A protein surface that mixes exposed aromatic and aliphatic side chains with charges and backbone polar groups poses a double problem: a partner must cover the nonpolar area without stranding polar groups away from water. The site studied here, formed by strands and loops of a calcium-binding protein from Microvirga, was such a surface.

Target sequence: MPYNYILRDAFGGRIDSNTDVIYGKESNQTNGGKDVIKGLGGNDTIYANSGNDIIDAGTGDDLINSGFGDDIFYFGQNSGYDTIKDFGHSTGNRDKIVVDGIYNGYFKSLFTGEVVLKFDHNRDGSTDAWVLLSGVGESEWLSAGNVIVTNPSASEFVLAKAELAKWDQANASFFGV

Starting design, a helical minibinder of 67 residues: QEEEEEEEEEIERLEKKYAKRLKKKYAKVLIERLATDKKKSPKEIIEEVMFEWLVDLYLIRKRYRSQ

Backbone model:
Amino acid sequence: MPYNYILRDAFGGRIDSNTDVIYGKESNQTNGGKDVIKGLGGNDTIYANSGNDIIDAGTGDDLINSGFGDDIFYFGQNSGYDTIKDFGHSTGNRDKIVVDGIYNGYFKSLFTGEVVLKFDHNRDGSTDAWVLLSGVGESEWLSAGNVIVTNPSASEFVLAKAELAKWDQANASFFGV
Amino acid sequence: QEEEEEEEEEIERLEKKYAKRLKKKYAKVLIERLATDKKKSPKEIIEEVMFEWLVDLYLIRKRYRSQ
């Protein structure tokens, strides 16, 4: 079943780098609710809803509500300081985090008790981005198994890159290319 | 407008309160890691703890200023 290539909300016929709210489709809608979502720039809020989704929130500090399904969260260059609210909803915690860069491990926030993942996308030895897994404590994270994907040959990495490229093709006319 | 100013003052007070608590907690973390981590240099440990502390300061500000 193919993916829906979700163009962010273009209210007033306009797309910009400002804050957006983006809605994916539900599992009872087109393509079983399988969405590819790119937030691009700005501090976006993404509701992927049900279905197995691929989410690149883009640059800026984004809030991602992934919903049900086995979702792939892609974090690349300049991903910023993001929050995922619904990580690991599926039985067996089948959500995956694809890091296009170096995964610098996690820490437990001493303010919230929640897990923060650290990324080094430009490979300079310093953390340059992070994501908060809202509602996920350290014990839940440690029991989740291997959810971090950094190997460019891994199936989830390959799938995410391919579908994000298809998103670009599907929406090329919007960007004048 | 006067209610918005009073709310902002309360938010700033709460932010400072939690930031002060975090400073104490992260000082303890730093001391513990310097004493126990044999794989990283002291400089690496300090930089790592400072980063984690700064992330938590950001989370406090986001909770109380982004409402």

All structures and effects on binding were computed rather than measured, each outcome being a judgment of a predicted interface. Each trial made one replacement in the best binder so far, called the reference.

Trial 1, D56E, weakened predicted affinity. Asp56, in the binder's second helix, had hydrogen-bonded to the target's Ser109 and to the backbone of Leu110 and Phe111. Glutamate kept the bonds to Ser109 and Leu110 and reached target Phe107, but lost its contacts with Phe111. The charge was unchanged, so the longer side chain probably fitted this loop less well.

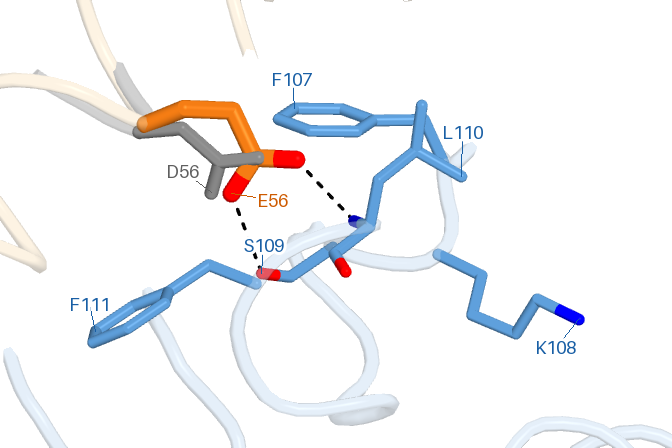
D56E beside target Phe107 to Phe111, with the old side chain gray, the new one orange and target residues blue. Each close-up shows one of several predicted models, with close polar atoms joined by dashes; only those that persist from model to model count as bonds in the text.

With K25M in trial 2, binding was expected to be comparable to that of the reference. Lys25, in the binder's first helix, lay against target Leu110 and hydrogen-bonded to its backbone. Methionine preserved only the packing, which suggested that the bond contributed little. The starting design remained the reference.

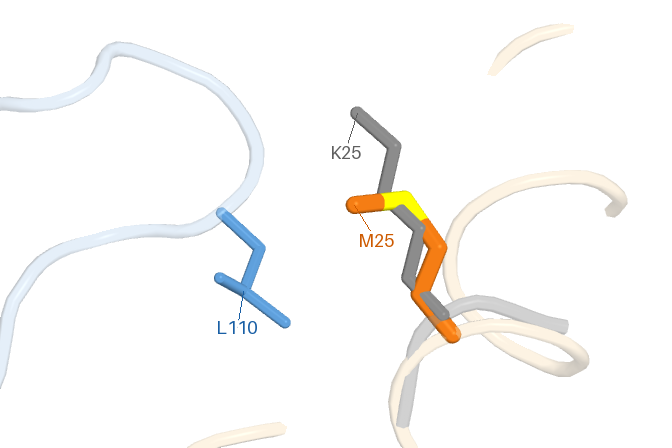
K25M beside target Leu110.

Following D56N in trial 3, the binder was predicted to bind far less tightly. It could not be placed reliably on the target, so no new contacts could be read. Asparagine is close to aspartate in size but neutral, with a hydrogen-bond donor in place of one acceptor oxygen, which implied that the target loop favored the carboxylate itself.

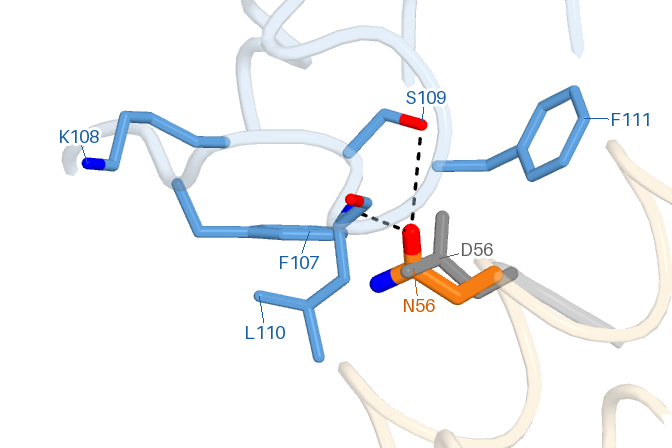
D56N with target Ser109, Leu110 and Phe111.

The Y64W replacement in trial 4 helped predicted binding. Tyr64, in the loop after the binder's second helix, had only grazed target Phe111, whereas tryptophan packed against it. The broader ring system plausibly buried more nonpolar surface, outweighing a lost contact between binder Leu59 and target Trp130. This variant became the reference.

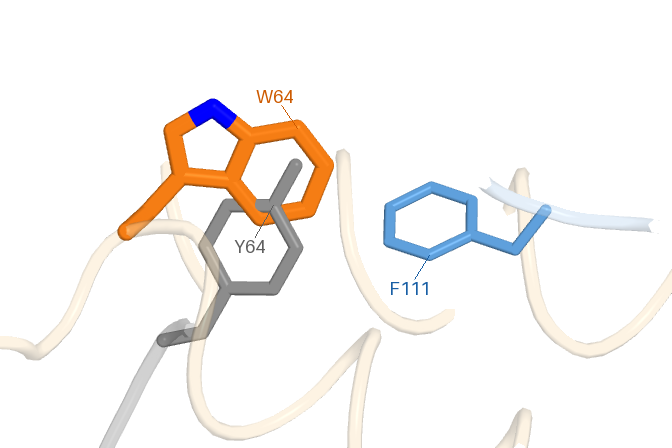
Y64W beside target Phe111.

In trial 5, the V55Y variant was computed to bind less tightly than the reference. Val55, in the second helix, sat against target Phe107, Val116 and Trp130. Tyrosine kept these partners and added Tyr81, but binder Phe51 lost its packing with target Lys118 and Thr127, as did binder Asp56 with Phe111. The bulky ring may have unseated its neighbors.

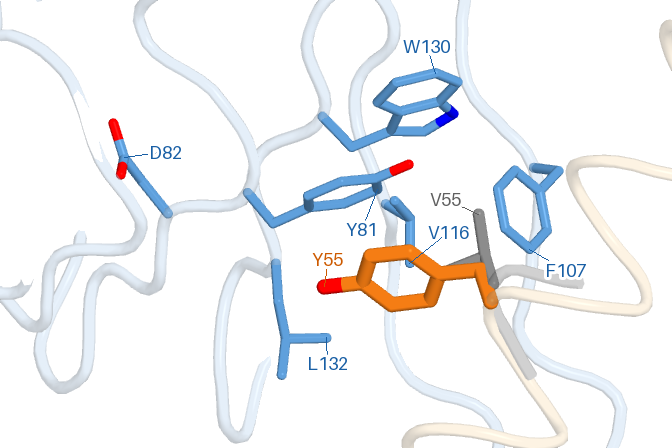
V55Y among target Tyr81, Phe107, Val116 and Trp130.

Trial 6, V55A, left predicted affinity about where it was. Alanine still met target Phe107 and Trp130 but fell short of Val116. Binder Phe51 and Asp56 gave up some packing, while binder Tyr58 settled against target Asp61 and binder Leu59 regained Trp130, perhaps in compensation. Valine was retained.

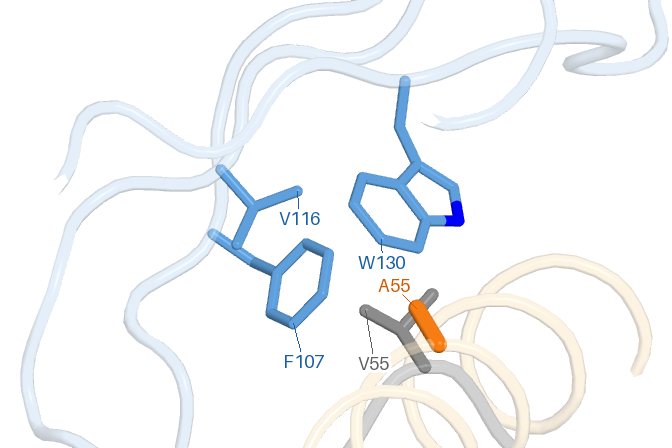
V55A among target Phe107, Val116 and Trp130.

When Y58I was made in trial 7, expected binding was comparable, and the reference stood. In this reference, Tyr58 of the second helix packed only against target Trp130, and isoleucine did likewise. An aliphatic side chain apparently served that contact as well as a ring.

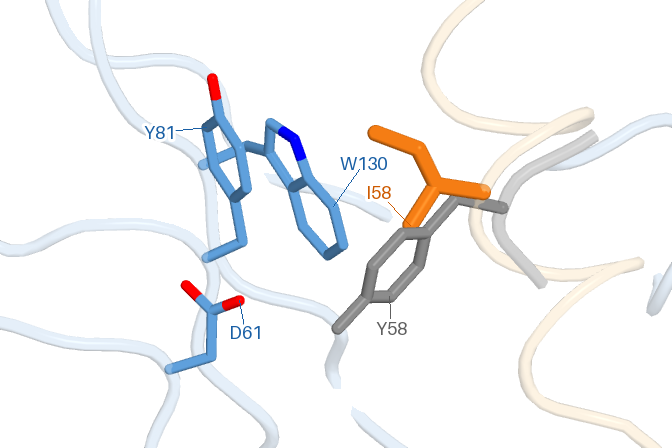
Y58I with target Asp61, Tyr81 and Trp130.

After W64Q in trial 8, the binder was predicted to hold the target less tightly. Glutamine made scant contact with target Phe111, and although binder Leu59 recovered Trp130, binder Val55 and Asp56 lost packing with Val116 and Phe111, respectively. Tyrosine and glutamine had thus both fallen short of tryptophan, supporting the value of a large aromatic face here.

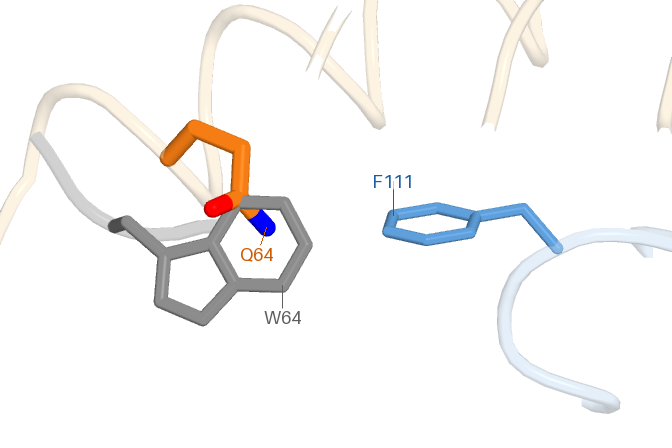
W64Q beside target Phe111.

The L22V replacement in trial 9 improved modelled binding. Leu22, in the first helix, had touched target Leu110 and Phe111, while valine touched only Phe111. The gains lay in the binder's second helix, where Tyr58 now packed against target Tyr81, and Leu59 against Phe111 and Trp130. The shorter side chain may have let that helix seat better. Val22 was carried forward with Trp64 in the new reference.

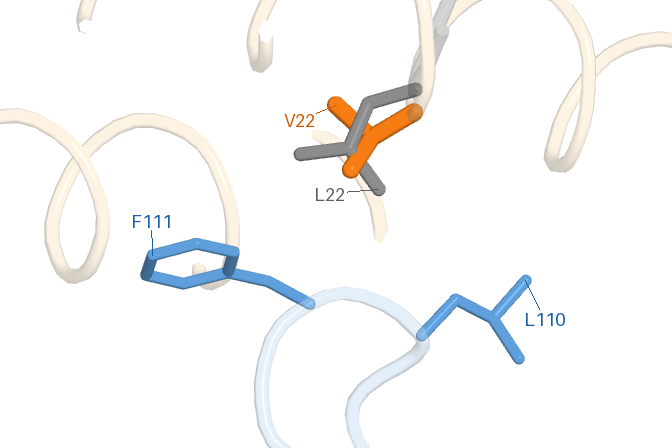
L22V beside target Leu110 and Phe111.

In trial 10, the L59I variant was predicted to bind more weakly than the reference. Leu59 had spanned target Phe111, Trp130 and Leu132, and isoleucine missed Trp130. Binder Asp56 and Trp64 also lost packing with Phe111, and Tyr58 with Tyr81. Since the two side chains are isomers, branching nearer the backbone was the likely cause.

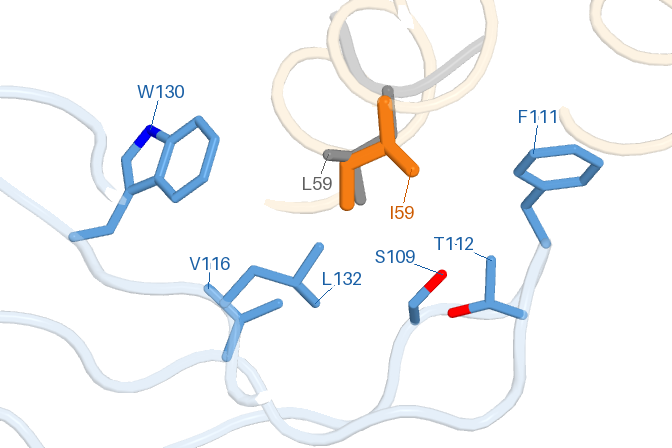
L59I among target Phe111, Trp130 and Leu132.

Trial 11 repeated V55A on the current reference, and it greatly weakened predicted affinity. Alanine again lost target Val116, but this time binder Asp56 lost its hydrogen bond to the Phe111 backbone as well as its packing there, and binder Tyr58 left Tyr81. A new salt bridge from binder Arg63 to target Glu114 did not make up the difference. Only L22V distinguished this variant from that of trial 6, so the interface seemed to tolerate a smaller side chain at either position, but not at both.

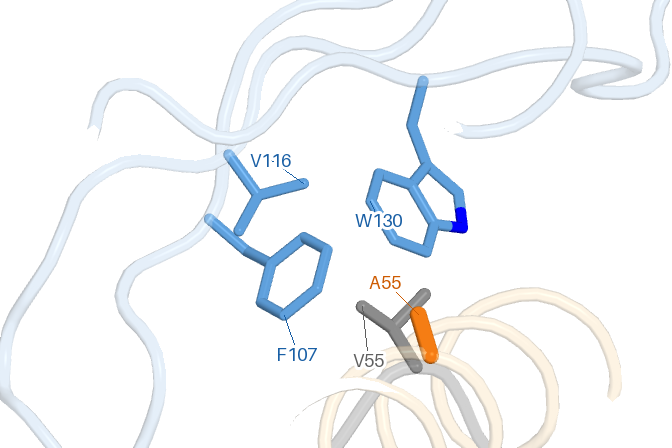
V55A with target Phe107, Val116 and Trp130.

With Y18S in trial 12, binding was expected to stay much the same, and tyrosine was kept. Both side chains at this first-helix position contacted target Phe111. The ring probably added little because several other binder residues already surrounded Phe111.

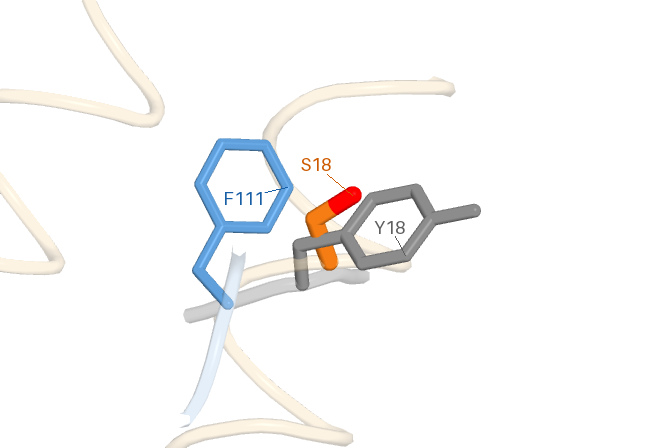
Y18S beside target Phe111.

Following K25I in trial 13, the binder was computed to bind less tightly. Isoleucine stayed against target Leu110 but lost the backbone hydrogen bond, as methionine had done without penalty in an earlier reference. The likelier cause was its branched shape, which may account for the separation of binder Val22 from target Phe111.

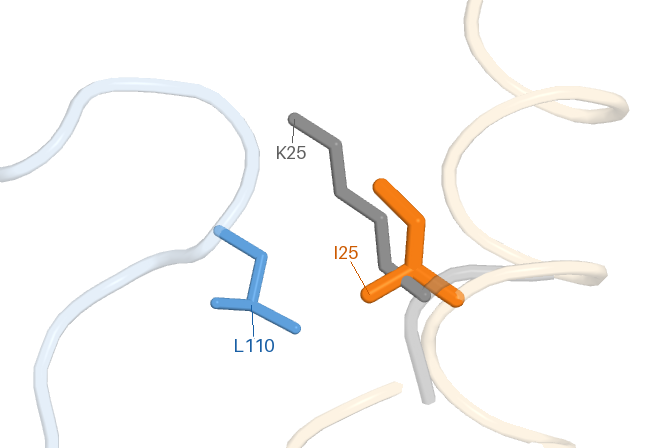
K25I beside target Leu110.

The Y58M replacement in trial 14 was neutral for predicted binding and was not carried forward. Methionine maintained the packing against target Tyr81 and Trp130 while giving up the hydrogen bond to Asp61. As with isoleucine, nonpolar contact appeared sufficient.

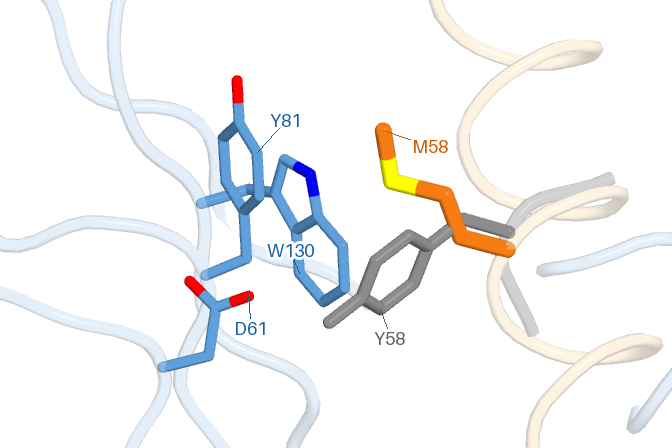
Y58M with target Asp61, Tyr81 and Trp130.

In trial 15, the F51N variant was predicted to bind far less tightly than the reference. Phe51, in the second helix, had rested against target Lys118, Thr127 and Trp130, whereas asparagine merely brushed Trp130. The binder shifted, bringing its Arg33 near the like charge of Lys118. Its Trp53 and Val55 gained contacts with Phe111 and Tyr81, respectively, but Tyr26 left Leu110, Val55 left Val116, and Asp56 lost its bond to the Phe111 backbone. The phenyl ring therefore seemed to set the position of the whole binder.

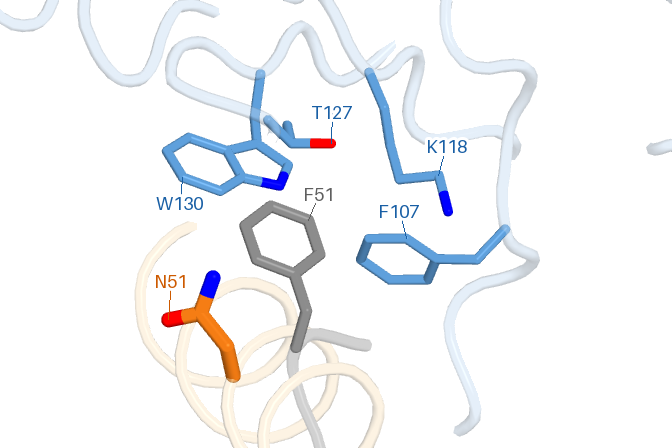
F51N among target Phe107, Lys118, Thr127 and Trp130.

Trial 16, D56R, sharply weakened predicted affinity, and no trustworthy bound arrangement emerged. Arginine is long, positive and a hydrogen-bond donor, so it presumably could not stand in for the compact acceptor that had engaged target Ser109 and the adjoining backbone.

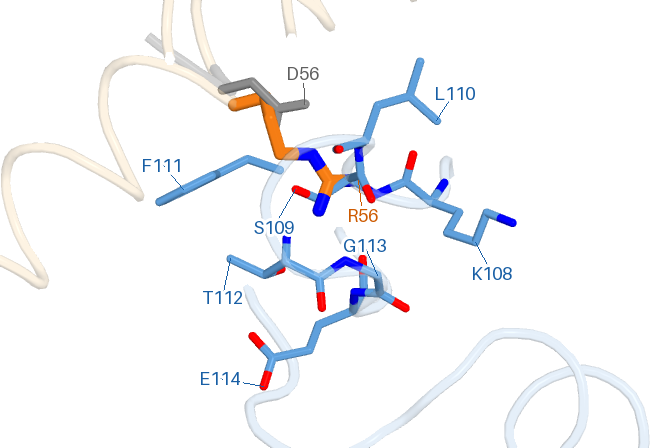
D56R laid onto the earlier design's pose, with target Lys108 to Glu114.

The best design overall was that of trial 9, carrying L22V and Y64W. Its interface was modelled with confidence, and it was predicted to bind better than the starting design.

Final sequence: QEEEEEEEEEIERLEKKYAKRVKKKYAKVLIERLATDKKKSPKEIIEEVMFEWLVDLYLIRKRWRSQ

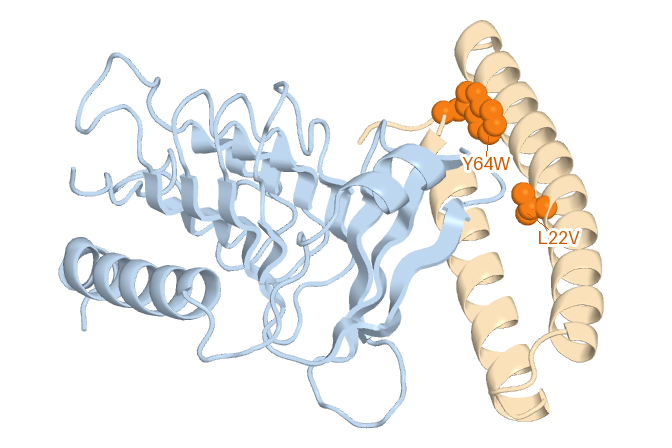
The final complex, with the target pale blue, the binder pale orange and the side chains that differ from the start as orange spheres.

For this target, the predictions favored a short carboxylate set within closely fitted nonpolar contacts. Binder position 56 called for aspartate, bonded to target Ser109 and the backbone of Leu110 and Phe111. Lengthening it was unfavorable, and neutral or positive replacements were far more so. The binder's Phe51, Val55 and Leu59 covered the patch around target Trp130, while Trp64 and the compact Val22 were preferred against target Phe111. Binder positions 18 and 58 were more permissive, and position 25 accepted an unbranched lysine or methionine.

The predictions argued against a small polar residue at binder position 51, a bulky ring at 55, and isoleucine at 25 or 59. They also disfavored alanine at 55 once valine occupied 22, so tolerance of a replacement in one reference was no guarantee of tolerance in the next.